Stepwise substitutions in a nanobody against an HI0074 family protein

The target was a bacterial nucleotidyltransferase substrate binding protein of the HI0074 family.

Target sequence: MKPERILDDFERALGQLAAALETPADTDLIKAGCIKYFEFCFEPVWKAIKAVAAELGLECNSPKACLKLAFQQGWIDDENLWMEMLTARNRMSHTYHAENALAIYEQLPAFHQAMRQLATQLRNVEI

Starting nanobody, numbered sequentially along its chain: QVQLQESGGGLVQAGGSLRLSCAASGRTKHIVLSAWFRQTPGKEREFVAAIFWIGDDTLYADSVKGRLTISRGNAKNTVSLQMNVLKPDDTAVYYCAALDPPSPRQKEYWGQGTQVTVSS

Co-folded model of the target and the binder:
């Protein structure tokens, strides 16, 4: 029950990012919006991993720890891409330079696909 | 259904300061971010700075780093651009912009622009 609700929240955030990415990015304003929706996905990512891990008797208490656990469990398999995601997320947390931040926009489709695949894996975990 | 009104533009000498303001009215409760862009004749409109309405995170073009500061006013419907140590290259029409979330697509709103002229 609790993992189901957290997974619903995660998938809802992914849906909003997907919708934002369908808007033609004719301006940096549109790109900045997409980057913010990517940021909104990131807390649900590790919360979902944590919730599913807890049902298996496993514990993780930070975004990085939960991603490592997900890798160990075989729920994610592209470690470099997920480390790029974590790096990208960390660069966005305060004030950042537009050129570096807007470059993240080009990676967002791949990041969204990886997060969608994680959501599918988490729903298929035998509890 | 968002209207943006810039103010604060004008003529200023190099090295001087100017504060631009942008007031948002209408259906503003869903705005995700506000931004400033600028345009010189014969060039494309360029990004200057943005501020997100949730968390007040900021984003700056490299060309203005350290000289320009974007902030939100106490009323939260006003966004300001403090411009310090102005250079003749900062001469442009400055546009306020705001962005709504997807429903189904992200929606941009733009002001009319305010002229900033920096003289030698």
């Amino acid at each position: 029950m609790k993992p189901e609700r957290i997974l619903d929240d995660f998938e809802r955030a992914l849906g909003q990012l997907a919708a934002a990415l369908e808007t033609p990015a004719d301006t940096d304003l549109i790109k900045a919006g997409c980057i913010k929706y990517f940021e909104f996905c990131f807390e649900p990512v590790w919360k979902a991993i944590k919730a599913v891990a807890a049902e298996l008797g496993l514990e993780c208490n930070s975004p990085k720890a939960c991603l490592k656990l997900a890798f160990q469990q075989g729920w994610i398999d592209d470690e470099n891409l997920w480390m790029e995601m974590l790096t990208a997320r960390n660069r966005m947390s305060h004030t950042y330079h537009a050129e570096n931040a807007l470059a993240i926009y080009e990676q967002l489709p791949a990041f969204h696909q990886a997060m969608r695949q994680l959501a599918t894996q988490l729903r298929n975990v035998e509890i | 259904q968002v209207q943006l009104q810039e103010s604060g533009g004008g003529l200023v000498q190099a090295g001087g300061s100017l504060r631009l303001s942008c007031a948002a009215s209408g259906r503003t409760k869903h705005i995700v971010l506000s931004a400033w862009f600028r345009q010189t004749p014969g060039k494309e409109r360029e990004f200057v700075a943005a501020i997100f309405w949730i968390g007040d995170d900021t984003l700056y073009a490299d060309s203005v780093k350290g000289r320009l500061t974007i902030s939100r006013g106490n009323a939260k419907n006003t966004v300001s651009l403090q411009m310090n140590v102005l250079k003749p290259d900062d001469t442009a029409v400055y546009y306020c912009a705001a962005l709504d979330p997807p429903s189904p697509r992200q929606k941009e709103y733009w002001g009319q622009g305010t002229q900033v002229t920096v003289s030698s």

All structures and outcomes here are computed predictions, and none has been tested experimentally.

The first mutant combined p.Leu99Thr and p.Arg105Pro in CDR3, and its predicted engagement of the target was reduced relative to the starting design. The smaller Thr99 still rested against target Leu29, but Pro105 only grazed target Thr23, where the arginine had packed. Binder Pro104 gained contact with target Ala19 and Glu22, while binder Gln106 lost its hydrogen bond to the backbone of target Ile30. Either substitution could have been responsible, and the starting sequence remained the working design.

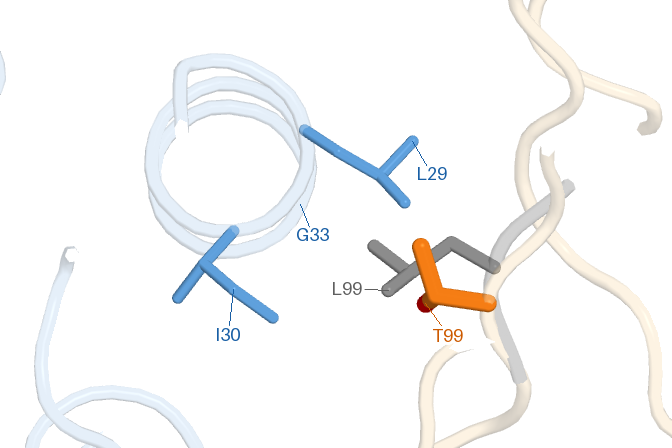
Binder p.Leu99Thr is shown near target Leu29, Ile30 and Gly33, with the old side chain in gray, the new one in orange and target residues in blue. The close-ups each come from a single predicted structure, whose polar contacts are dashed; the text counts only contacts that most of the models share.

Were the binder to take on p.Glu108Leu in CDR3, the predicted result would be a large loss of binding. Glu108 had hydrogen-bonded to target Thr27 and packed against Thr27, Leu29 and Ile30. Leucine cannot make that bond, but the mutant could not be placed reliably on the target, so the size of the loss went unexplained. It was discarded.

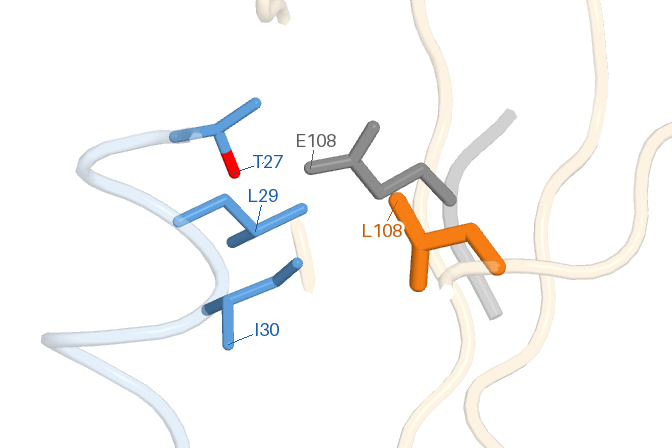
Binder p.Glu108Leu is shown near target Thr27, Leu29 and Ile30.

Introducing p.Pro101Phe into CDR3 left predicted affinity about unchanged. The proline had only brushed target Tyr37, whereas the phenylalanine lay against both Tyr37 and Gln16. Elsewhere, binder Asp62 stopped packing against target Glu99. The added contact brought no net benefit, and the working design kept its proline.

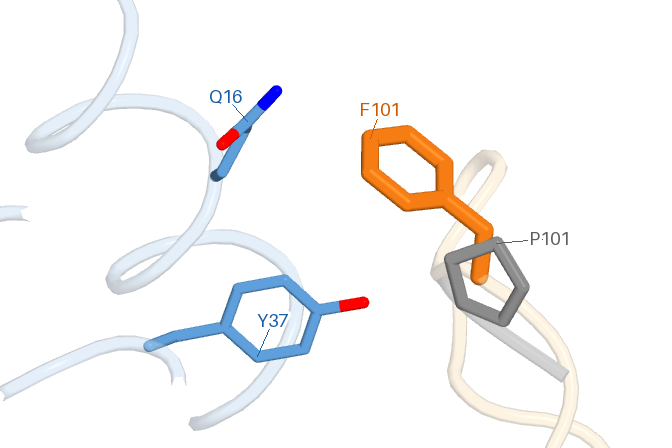
Binder p.Pro101Phe is shown near target Gln16 and Tyr37.

With p.Glu108Ile, modelled engagement fell below that of the working design. Isoleucine preserved the packing against target Thr27, Leu29 and Ile30 but gave up the hydrogen bond to Thr27, and binder Ala97 lost contact with target Leu29. Together with the leucine mutant, this suggested that a hydrophobic side chain here could not by itself make up for the glutamate's polar contact. Glu108 stayed.

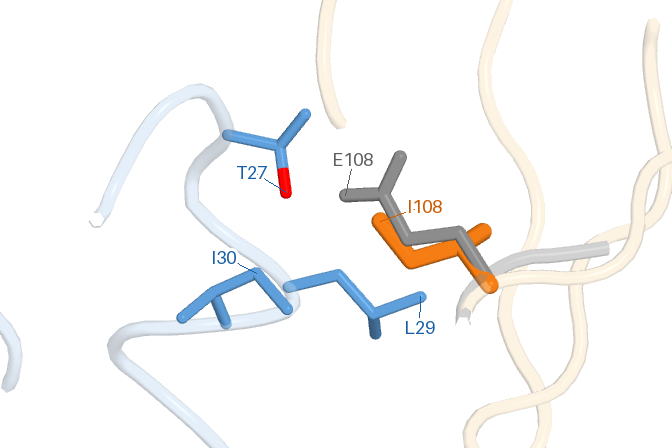
Binder p.Glu108Ile is shown near target Thr27, Leu29 and Ile30.

Placing p.Asp57Tyr in CDR2 would be expected to weaken binding. Asp57 had formed a salt bridge with target Lys36, although it also sat near the like charge of target Glu39. Tyrosine removed both the attraction and the repulsion, and made only glancing contact with target Lys36, Glu39, Met92 and Ser93. Binder Arg105 gained contact with target Pro24. The salt bridge had apparently been traded for too little packing, and the substitution was dropped.

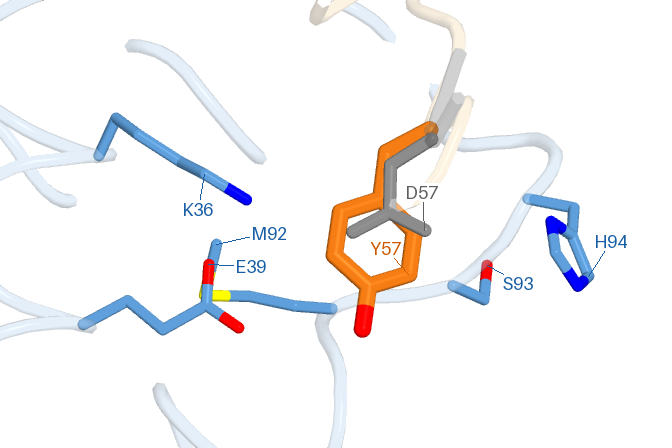
Binder p.Asp57Tyr is shown near target Lys36, Glu39, Met92, Ser93 and His94.

Introducing p.Phe52Trp and p.Asp57Phe together into CDR2 made little difference to predicted affinity. Trp52 covered target Ala32 and Lys36, as the phenylalanine had. Phe57 gave up the salt bridge but settled against target Met92, and binder Asp62 lost its packing on target Glu99. The bridge therefore seemed replaceable, although the pair did not reveal which substitution compensated for it. Neither was kept.

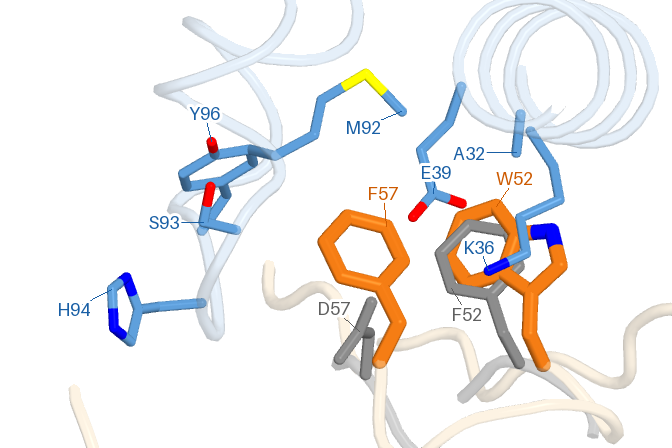
Binder p.Phe52Trp and p.Asp57Phe are shown near target Ala32, Lys36, Glu39, Met92, Ser93, His94 and Tyr96.

The next mutant paired p.Gln106Phe with p.Glu108Ile in CDR3, and its predicted engagement improved on the working design. Gln106 had packed against target Ala20, Thr23 and Ile30 and hydrogen-bonded to the backbones of Ala20 and Ile30. Phenylalanine surrendered those side-chain bonds but kept the packing and the bond from its own backbone to Thr23. It also reached target Gly33, Cys34 and Tyr37, a largely nonpolar helical surface well suited to an aromatic ring.

Ile108 lay against target Leu29 and Ile30 but no longer Thr27. Binder Arg105 gained contact with target Pro24, while binder Ala97 left target Leu29 and binder Asp57 lost its salt bridge. Because p.Glu108Ile alone had been unfavorable, Phe106 was the likely source of the gain, although it was never tried alone. The double mutant became the working design.

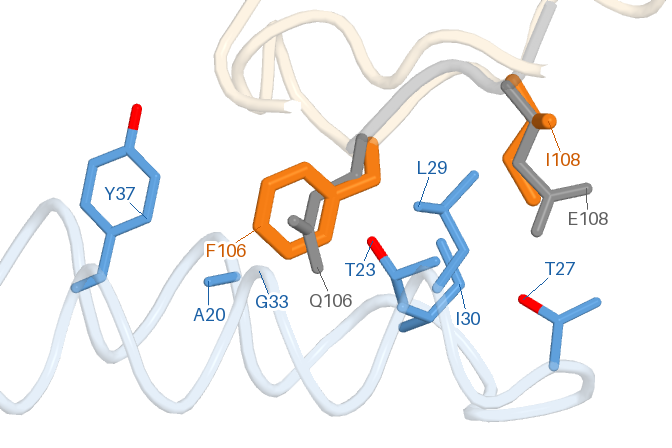
Binder p.Gln106Phe and p.Glu108Ile are shown near target Ala20, Thr23, Thr27, Leu29, Ile30, Gly33 and Tyr37.

Were this design to take on p.Ile108Pro, no appreciable change in binding would be expected. Proline lost the packing against target Ile30 and only skimmed Leu29, while binder Ala97 regained contact with that leucine. With Phe106 present, packing from position 108 seemed to matter little. Ile108 was retained.

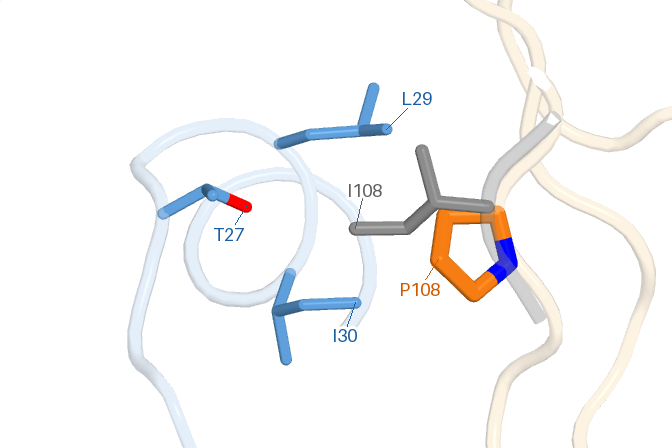
Binder p.Ile108Pro is shown near target Thr27, Leu29 and Ile30.

Introducing p.Leu99Asn and p.Pro104Thr into CDR3 sharply decreased predicted affinity. Leu99 had packed against target Leu29, and Pro104 had made only faint contact with target Ala19. The mutant yielded no dependable binding arrangement. A polar amide would be a poor partner for a leucine, and removing a proline could have loosened the loop, but these possibilities could not be separated. Both substitutions were discarded.

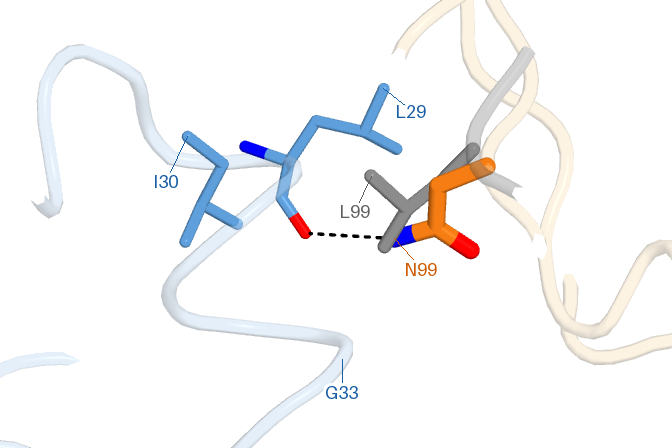
Binder p.Leu99Asn is shown near target Leu29, Ile30 and Gly33.

For p.Pro102Tyr with p.Arg105Asn, also in CDR3, computed engagement was greatly reduced. Pro102 had nestled against target Ala19, Ala20 and Tyr37, and Arg105 had lain along target Thr23 and Pro24. The mutant's position on the target was too uncertain for new contacts to be read or for either substitution to be blamed. The working design was unchanged.

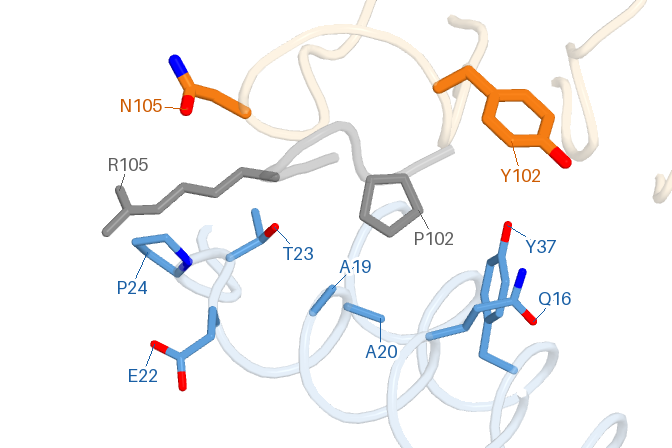
Binder p.Pro102Tyr and p.Arg105Asn, laid onto the earlier design's pose, are shown near target Gln16, Ala19, Ala20, Glu22, Thr23, Pro24 and Tyr37.

Making p.Pro102Met on its own would be predicted to cost much of the binding. Again no trustworthy complex emerged, so replacing this proline was enough to unsettle the model even with Arg105 intact. Methionine and tyrosine are both larger than proline and neither restrains the backbone as it does. The site beside target Ala19, Ala20 and Tyr37 may therefore have required compactness, rigidity or both. Pro102 stayed.

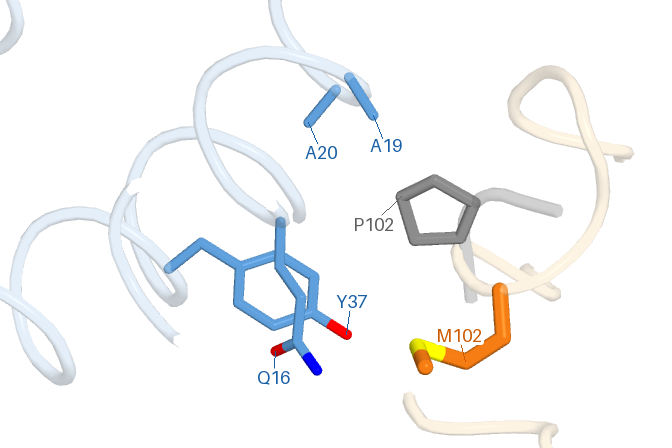
Binder p.Pro102Met is shown near target Gln16, Ala19, Ala20 and Tyr37.

Introducing p.Thr58Val and p.Leu59Asp into CDR2 lowered predicted affinity. Thr58 had lightly touched target Thr95 and Tyr96, and valine made no consistent contact. Leu59 had packed against target Ala98, whereas aspartate rested on Tyr96 and hydrogen-bonded to the backbones of Tyr96 and His97. Binder Asp57 recovered its salt bridge.

In the framework, however, binder Tyr60 lost its backbone bond to target Tyr96, and binder Phe37 and Phe47 lost contact with target Leu29 and Asp28, respectively. These losses may have outweighed the new polar contacts, and the pair was dropped.

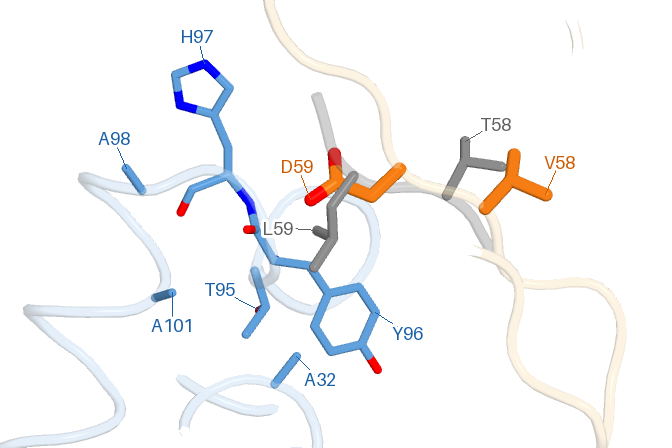
Binder p.Thr58Val and p.Leu59Asp are shown near target Ala32, Thr95, Tyr96, His97, Ala98 and Ala101.

With p.Phe52Arg in CDR2, modelled engagement was weaker than in the working design. Arginine formed a salt bridge with target Glu39 and still packed against Lys36, but it put a positive charge beside that lysine and lost contact with target Ala32. Binder Ala35 and Phe37 gained contact with target Leu29 and Thr27, respectively. An uncharged ring probably suited this spot better, since it could cover the alanine and the lysine's hydrocarbon stem without repulsion. Phe52 was retained.

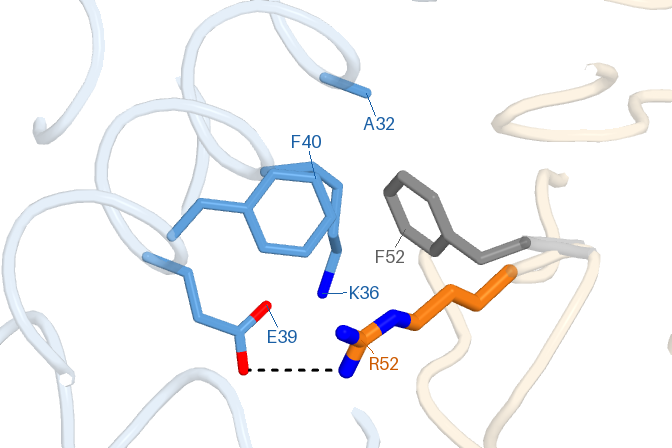
Binder p.Phe52Arg is shown near target Ala32, Lys36, Glu39 and Phe40.

Were the binder to acquire p.Leu59Lys in CDR2, a large loss of binding would be expected. Lysine packed against target Tyr96 instead of Ala98. Binder Tyr60 lost its backbone bond to target Ala98 and binder Phe47 left target Asp28, although binder Asp62 was no longer near the like charge of target Glu99. Both mutants with a charge at position 59 had thus lost part of Tyr60's backbone pairing, suggesting that leucine helped hold this segment against the target's strand. Leu59 stayed.

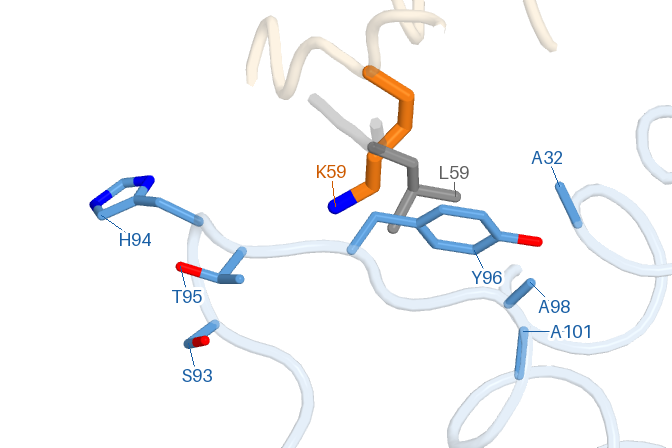
Binder p.Leu59Lys is shown near target Ala32, Ser93, His94, Thr95, Tyr96, Ala98 and Ala101.

Introducing p.Leu33Ala into CDR1 increased predicted affinity. Leu33 had packed against target Leu29, which alanine scarcely reached. However, binder Ala35 now met that leucine, binder Phe37 reached target Thr27, and binder Phe52 gained contact with target Gly33. Removing bulk plausibly let the surrounding surface sit closer to the target, and the substitution was carried forward.

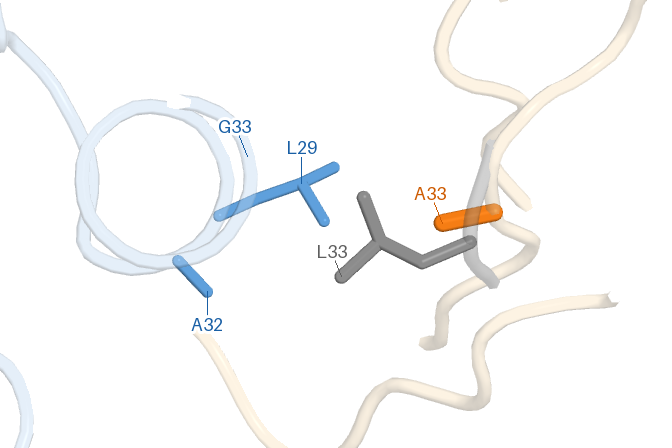
Binder p.Leu33Ala is shown near target Leu29, Ala32 and Gly33.

The best design overall carried p.Leu33Ala, p.Gln106Phe and p.Glu108Ile. It was predicted to bind far better than the starting nanobody, with a confidently modelled interface.

Final sequence: QVQLQESGGGLVQAGGSLRLSCAASGRTKHIVASAWFRQTPGKEREFVAAIFWIGDDTLYADSVKGRLTISRGNAKNTVSLQMNVLKPDDTAVYYCAALDPPSPRFKIYWGQGTQVTVSS

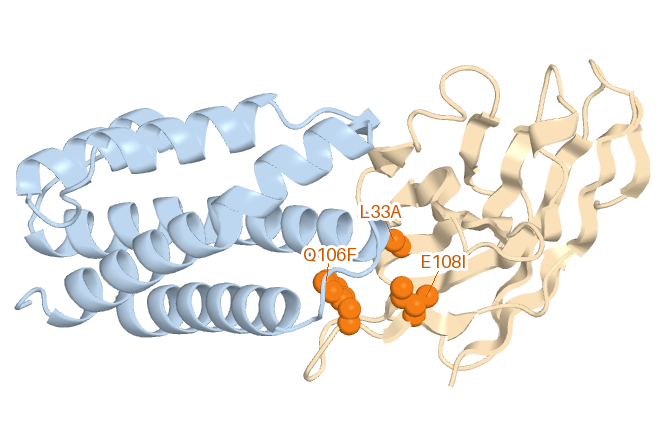
The whole final complex is shown with the target in pale blue, the binder in pale orange and the side chains that differ from the start as orange spheres.

For this target, the predictions favored a close, largely nonpolar fit against its helices. That meant an aromatic ring at binder position 106, reaching from target Ala20 to Tyr37, with a compact proline at 102 beside it. Target Leu29 was best served by binder Ala35, Phe37 and Leu99 with a small residue at 33. Position 108 accepted isoleucine or proline once Phe106 was present, and extra bulk at 101 brought no advantage.

In CDR2, the predictions favored an uncharged aromatic residue at 52, over target Ala32 and Lys36, and leucine at 59, with the backbones of binder Thr58 and Tyr60 paired to the target from His94 to Ala98. Binder Asp57 formed its salt bridge with target Lys36 in the final model, although that bond did not appear essential. The predictions argued against larger residues at 102, charge at 59, arginine at 52, tyrosine at 57 and a hydrophobic replacement for Glu108 on its own. Less certainly, because those substitutions came in pairs, they also discouraged replacing Leu99 or Arg105.